The target is a DUF985 domain-containing protein from unclassified Gammaproteobacteria.

Target sequence: MKKAVKDLIEKLHLEAHIEGGYYKRTYRSSIKVQTDDKTRLINSAIYYLLESHDFSCWHRLKSDEIWHHYCGNHLIIYQIDAKGNFSSILLGNPLEHPNAVPQHNIPAGVWLAAKVVEPDSFSLVGCTVAPGFEFEDLEIGSQHNLLSQYPQHREIILELMHESVKDTATLISL

Starting minibinder, the first template: MSEEEKKAKEEKKKKALQIIDANLLQFNKMLERAEEKLKKADGEDAKGFKAYIKKIEEVIEELEELKDEIENQ

In silico complex, binder last:
Amino acid sequence: MKKAVKDLIEKLHLEAHIEGGYYKRTYRSSIKVQTDDKTRLINSAIYYLLESHDFSCWHRLKSDEIWHHYCGNHLIIYQIDAKGNFSSILLGNPLEHPNAVPQHNIPAGVWLAAKVVEPDSFSLVGCTVAPGFEFEDLEIGSQHNLLSQYPQHREIILELMHESVKDTATLISL
Amino acid sequence: MSEEEKKAKEEKKKKALQIIDANLLQFNKMLERAEEKLKKADGEDAKGFKAYIKKIEEVIEELEELKDEIENQ
Repeated sequence: MKKAVKDLIEKLHLEAHIEGGYYKRTYRSSIKVQTDDKTRLINSAIYYLLESHDFSCWHRLKSDEIWHHYCGNHLIIYQIDAKGNFSSILLGNPLEHPNAVPQHNIPAGVWLAAKVVEPDSFSLVGCTVAPGFEFEDLEIGSQHNLLSQYPQHREIILELMHESVKDTATLISL
Repeated sequence: MSEEEKKAKEEKKKKALQIIDANLLQFNKMLERAEEKLKKADGEDAKGFKAYIKKIEEVIEELEELKDEIENQ
């Protein structure tokens, strides 16, 4: 583990994330809003630290999610929208990575996954979720579920579920 | 089917099973971490982690079904 990563974990009081990497919930609003038939907090926020050997696996929320780059190298966010359109964005410091944006919005219902682009590196980001994050709103992407809905994206879906995958087209041809 | 085509098909099947096993390993690690967090949680946090564990278990089950399908081809 790099010294910079260890320093960030200590200084920001980060803890291990269930999906990999490190996080800390920094804000959970006490203001409530009504959505459909549910009450939710108006927003929540975390620090999220990813190293190159970790990634954020495919998931979607019923809330809008905003990713904010803070420091470290850039990461890539992959998206599959409700119509099945694939897209990607580089999140990072535009002064260091000319095609990067420092902030990116993922609308509710959009599938996303993310990883650090460069090897042997890390990224510290913020994630804000509005209405505030609740586990019951979280949907985890599965190979079976995502592959049956979006077979045209099979390669990238499988790639982001394990870092050692080199030829994801193998499952498509079976 | 030629011997080369037969060998290529078996190699693709082997790689597919390796990918699935790697994903099963990852989701089982996530399950263990979620269960550890549940032990320390109370109230609404515990309810949230129980829901998350169920979602992880569903993904593991789906991957195991996919593995069985590929193994029997």

All structures and binding effects here are computed, and none has been tested experimentally.

## Variant 1

Given glutamate in place of Met30, isoleucine in place of Lys37 and valine in place of Leu63, the variant is expected to bind less well than the template. It cannot be placed reliably on the target. Met30 lies against target Ile18 and Glu19, where an acid may be repelled, and isoleucine cannot keep Lys37's salt bridge to target Glu15.

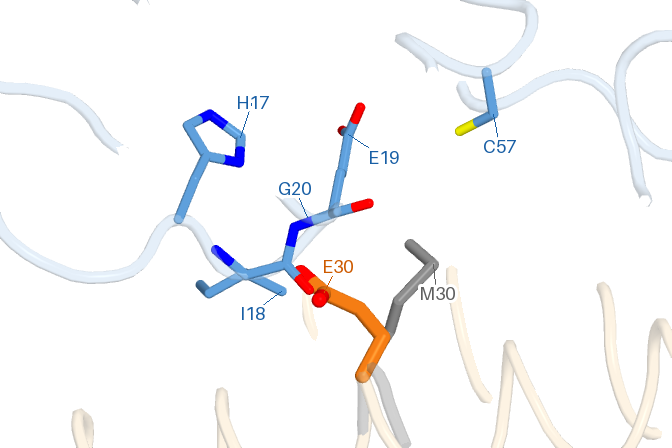
Glutamate in place of Met30 near target Ile18 and Glu19, with the old side chain gray, the new one orange and target residues blue. In every panel, a dashed line is a polar contact in that particular model; some don't hold up in repeat predictions, and the text doesn't count them.

## Variant 2

Tyrosine replaces Arg33, leucine replaces Phe49 and alanine replaces Lys55. Predicted outcome: loss of affinity. The binding position is uncertain. In the template, Arg33 and Lys55 hydrogen-bond to the target backbone at Ile18 and Leu138, respectively, while Phe49 covers target Ile18 and Phe135. Any of these could matter.

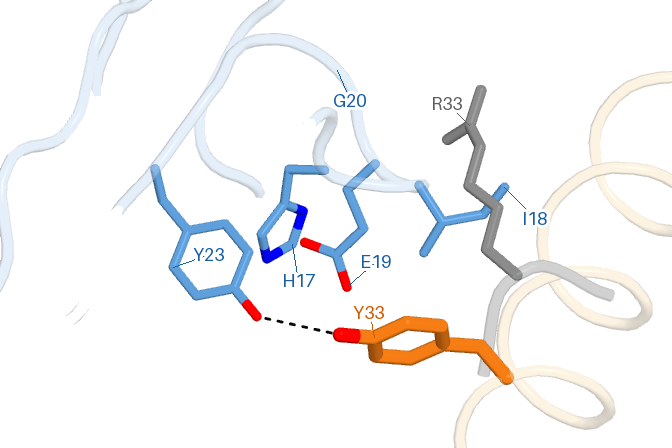
Tyrosine in place of Arg33 near target His17 and Ile18.

## Variant 3

With glutamate in place of Lys13, valine in place of Ala22, asparagine in place of Gln26 and glutamine in place of Arg33, the modelled hold is looser than the template's. No dependable arrangement emerges. Lys13 and Gln26 only graze the target, so suspicion falls more on Arg33's backbone bond or Ala22's fit against target His162.

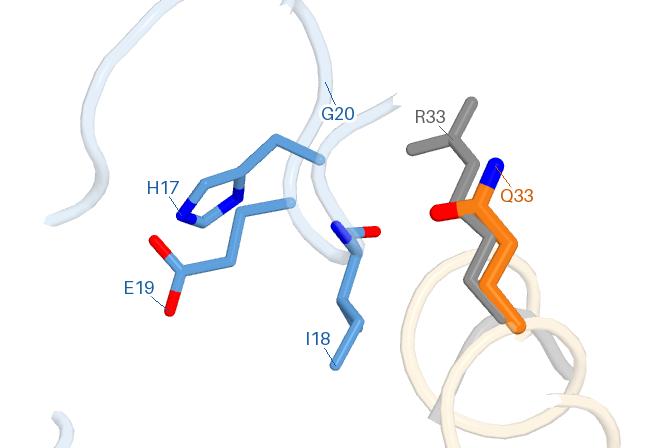
Glutamine in place of Arg33 near target Ile18 and Glu19.

## Variant 4

Relative to the template, leucine in place of Asn23, tyrosine in place of Phe27 and arginine in place of Phe49 make the predicted interaction weaker. The placement is again unresolved. Arginine would bring charge to the nonpolar target pair Ile18 and Phe135, a plausible cost, though the mutations near target Met161 and Ile140 may contribute.

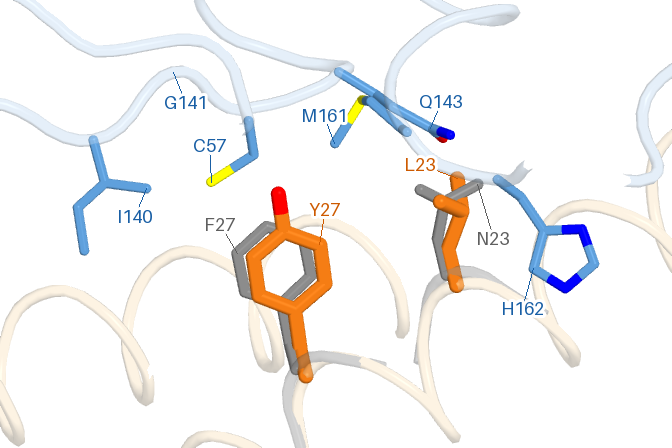
Leucine in place of Asn23 and tyrosine in place of Phe27 near target Met161 and Ile140.

## Variant 5

Given arginine in place of Met30, aspartate in place of Glu62 and serine in place of Leu63, the variant is expected to far surpass the template in binding. Arg30, on the first helix, forms a salt bridge with target Glu19 and reaches target Cys57. The shorter residues at 62 and 63 largely withdraw, while binder Ile56 and Leu66 meet target Ile140 and Gln143. Charge pairing is a likely contributor, though it is not isolated. This becomes the template.

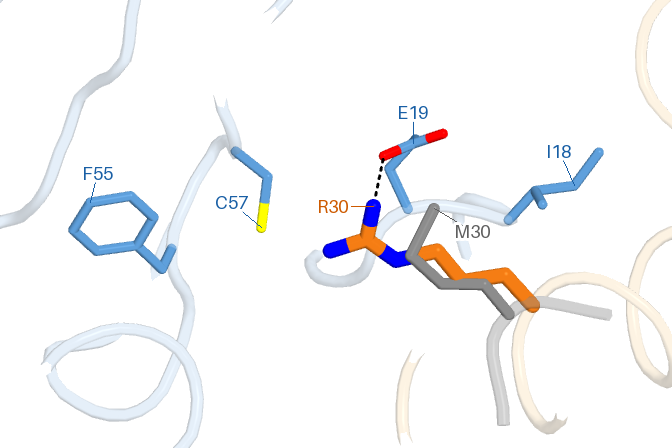
Arginine in place of Met30 near target Glu19 and Cys57.

## Variant 6

Glutamate replaces Asn23, phenylalanine replaces Lys37, arginine replaces Lys47 and leucine replaces Ile56. Predicted outcome: gain of affinity. The binder shifts, and Glu23 accepts a backbone hydrogen bond from target Gln143, which asparagine only brushed. Phe37 trades the salt bridge for a broad face against target Ala16, His17 and Ile18. Leu56 keeps the contact with target Ile140, and Arg47 finds no stable partner. All four are carried forward.

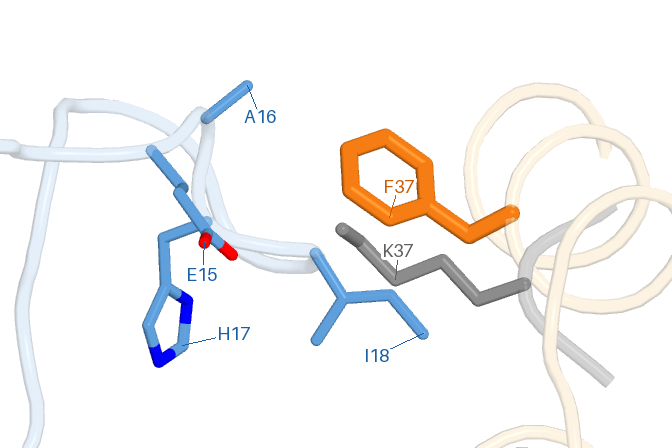
Phenylalanine in place of Lys37 near target Ala16, His17 and Ile18.

## Variant 7

With lysine in place of Glu23, tryptophan in place of Tyr52 and aspartate in place of Leu66, the modelled hold is much looser than the template's. No reliable placement is found. Lysine cannot accept Glu23's hydrogen bond, and aspartate removes a nonpolar contact. Tryptophan may crowd the site Tyr52 fills among target Ile18, Phe135, Leu138 and Ile140.

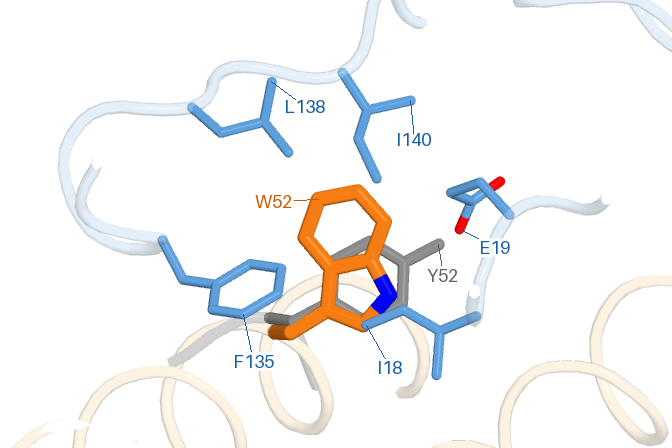
Tryptophan in place of Tyr52 near target Ile18, Phe135, Leu138 and Ile140.

## Variant 8

Relative to the template, lysine in place of Ile19, leucine in place of Glu23 and tyrosine in place of Phe49 make the predicted interaction much weaker. Lys19 loses isoleucine's close fit against target Gln143 and His162. Leu23 still touches target Gln143 but cannot hydrogen-bond to it. Tyr49 keeps phenylalanine's partners, which points toward the other two mutations.

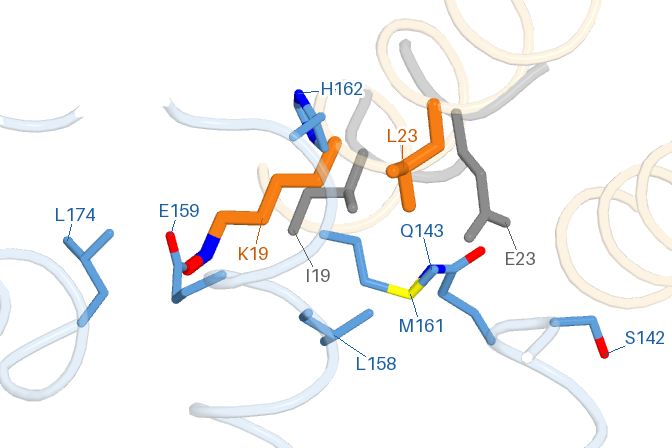
Lysine in place of Ile19 and leucine in place of Glu23 near target Gln143 and His162.

## Variant 9

Given glutamine in place of Arg33, leucine in place of both Phe49 and Lys55, and alanine in place of Leu66, the variant is expected to fall far short of the template in binding. Gln33 loses the backbone bonds to target His17 and Ile18, and Leu55 those to target Glu136 and Leu138. Leu49 and Ala66 make little or no contact. Long hydrogen-bond donors seem suited to these stretches of target backbone.

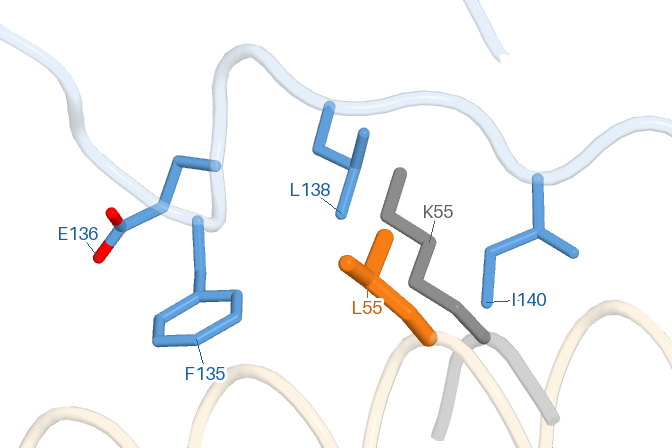
Leucine in place of Lys55 near target Glu136 and Leu138.

## Variant 10

Leucine replaces Ile19, valine replaces Ala22, histidine replaces Phe27 and lysine replaces Phe37. Predicted outcome: a large loss of affinity. Leu19 gives up isoleucine's packing for a backbone bond to target Gln143, and His27 leaves target Ser142. Val22 stays against target Val165. Lys37 restores the salt bridge to target Glu15, apparently too little to offset the lost packing.

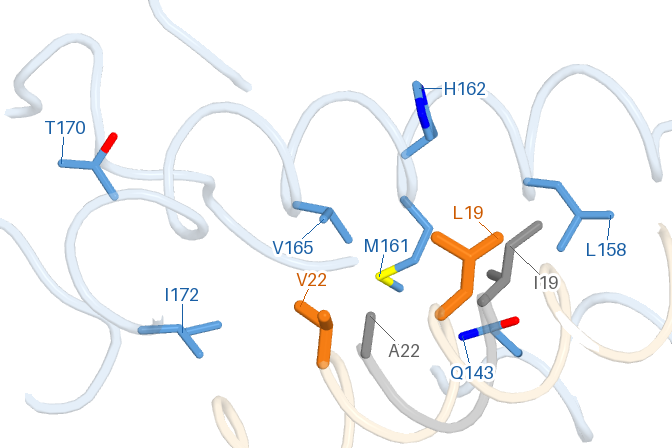
Leucine in place of Ile19 and valine in place of Ala22 near target Gln143 and Val165.

## Variant 11

With histidine in place of Glu23, glutamine in place of Arg30, tyrosine in place of Arg33 and isoleucine in place of Leu56, the modelled hold is far looser than the template's. The complex is too uncertain to assign new contacts. Three charged interface residues go at once, including two that bond to the target backbone, so the cause cannot be narrowed down.

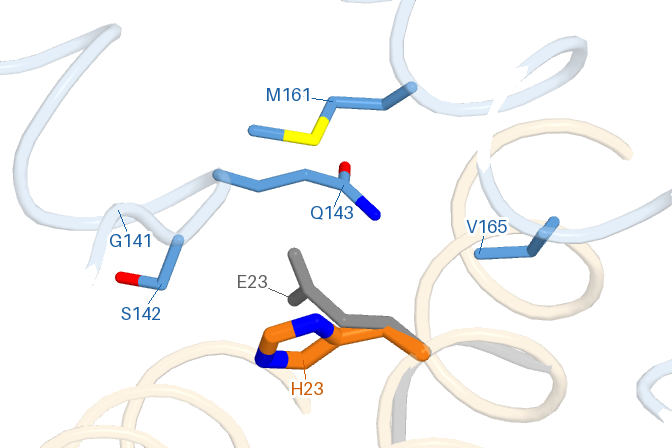
Histidine in place of Glu23 near target Ser142 and Gln143.

## Variant 12

Relative to the template, leucine in place of both Ile20 and Val59, with asparagine in place of Gln26, makes the predicted interaction stronger. The binder shifts: Leu20 rests on target His144, and Asn26 bonds to the backbone of target His162, where the old residues made only glancing contacts. Leu59 stays on target Ile140, and binder Ile19 gains target His144, Leu147 and Val165. Asn26 also appears in the weaker variant 3, so any benefit may depend on its surroundings. This becomes the template.

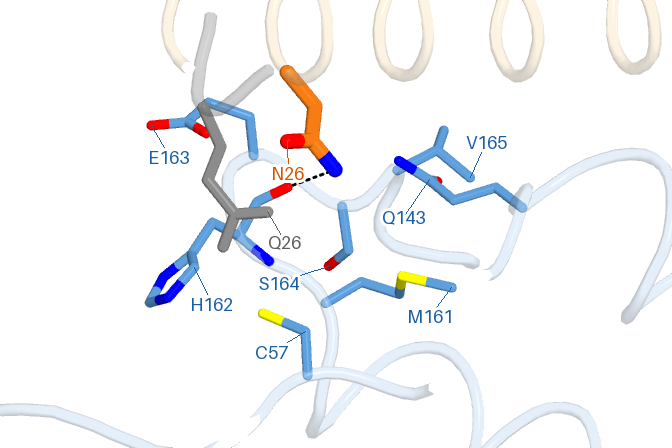
Asparagine in place of Gln26 near target His162.

## Variant 13

Given glutamine in place of Leu20, tryptophan in place of Phe37 and valine in place of Leu56, the variant is expected to bind less well than the template. Trp37 finds no partners beyond phenylalanine's, and the shorter Val56 scarcely reaches target Ile140. As the binder shifts, position 20 moves from target His144 to Gln143, and binder Ile19 loses much of its packing.

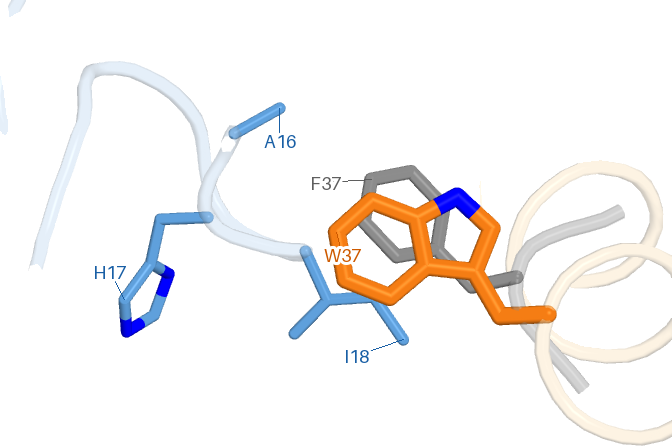
Tryptophan in place of Phe37 near target Ala16, His17 and Ile18.

## Variant 14

Glutamine replaces both Glu23 and Lys55, and alanine replaces Leu59. Predicted outcome: a large loss of affinity. In the template, Glu23 hydrogen-bonds to target Ser142, Gln143 and His144. The neutral Gln23 instead lies against target Met161 and Val165 in a shifted complex, suggesting that the carboxylate anchors this end. Gln55 exchanges lysine's backbone bonds for one to target Ile140, which Ala59 hardly reaches.

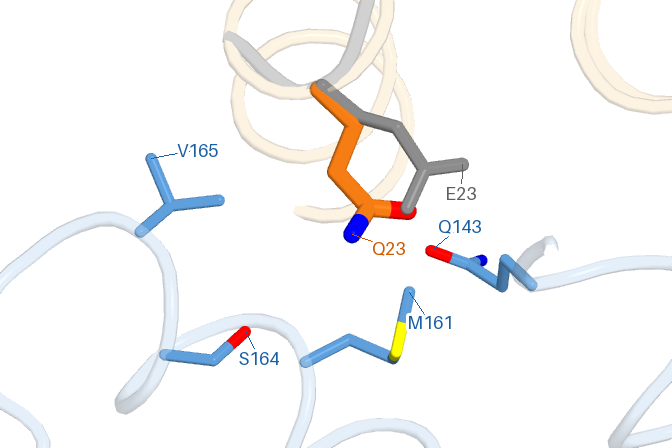
Glutamine in place of Glu23 near target Gln143, Met161 and Val165.

## Variant 15

With arginine in place of Lys15, isoleucine in place of Gln18, tyrosine in place of Arg47 and alanine in place of Leu56, the modelled hold is looser than the template's. Arg15 and Ile18 add contacts with target Leu174 and Val165. Tyr47, however, swaps salt bridges to target Glu134 and Glu136 for a hydrogen bond to the latter, and Ala56 loses target Ile140. These losses probably outweigh the peripheral gains.

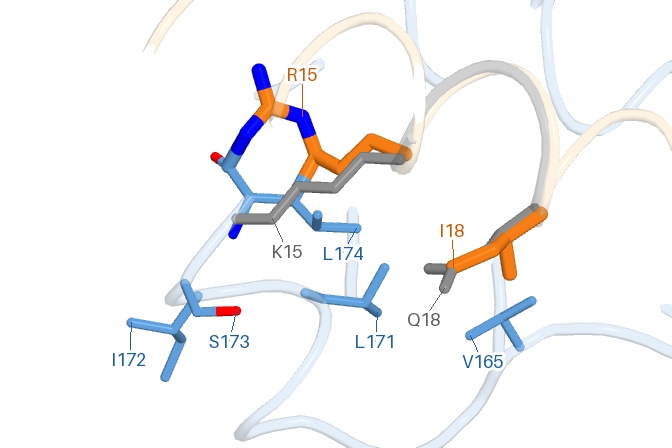
Arginine in place of Lys15 and isoleucine in place of Gln18 near target Leu174 and Val165.

## What the predictions favor

The best design is variant 12, which includes the mutations of variants 5 and 6 and is predicted to bind far better than the start.

Final sequence: MSEEEKKAKEEKKKKALQILDAELLNFNKRLERAEEFLKKADGEDARGFKAYIKKLEELIEDSEELKDEIENQ

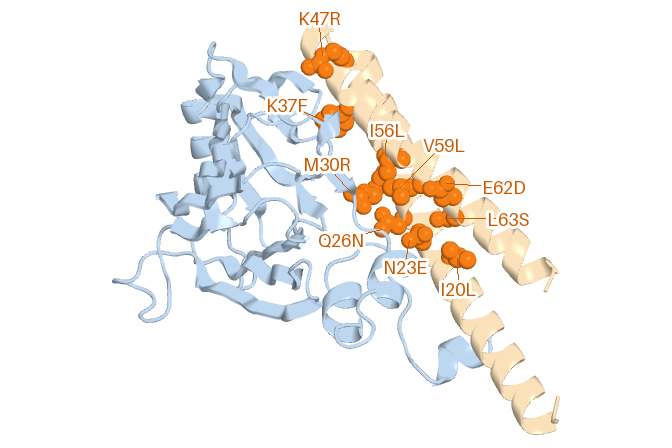
The final complex, with the target pale blue, the binder pale orange and side chains that differ from the start as orange spheres.

Every variant combines mutations, so single-position preferences are inferences. The predictions favor aromatic residues around target Ile18: binder Phe37, Phe49 and Tyr52, the last two also covering target Phe135. They favor leucines at binder positions 56 and 59 against target Ile140, and binder Ile19 and Leu20 against target His144.

Polar anchors surround this packing. Binder Glu23 accepts hydrogen bonds from target residues 142 to 144, and binder Asn26 bonds to target His162. The long binder side chains Arg33 and Lys55 reach the target backbone, while binder Arg30 pairs with target Glu19, and binder Arg47 with target Glu134 and Glu136.

The models argue against replacing Glu23, Arg33 or Lys55, shortening the leucines at 56 and 59, putting an acid at 30, or enlarging Phe37 or Tyr52 to tryptophan.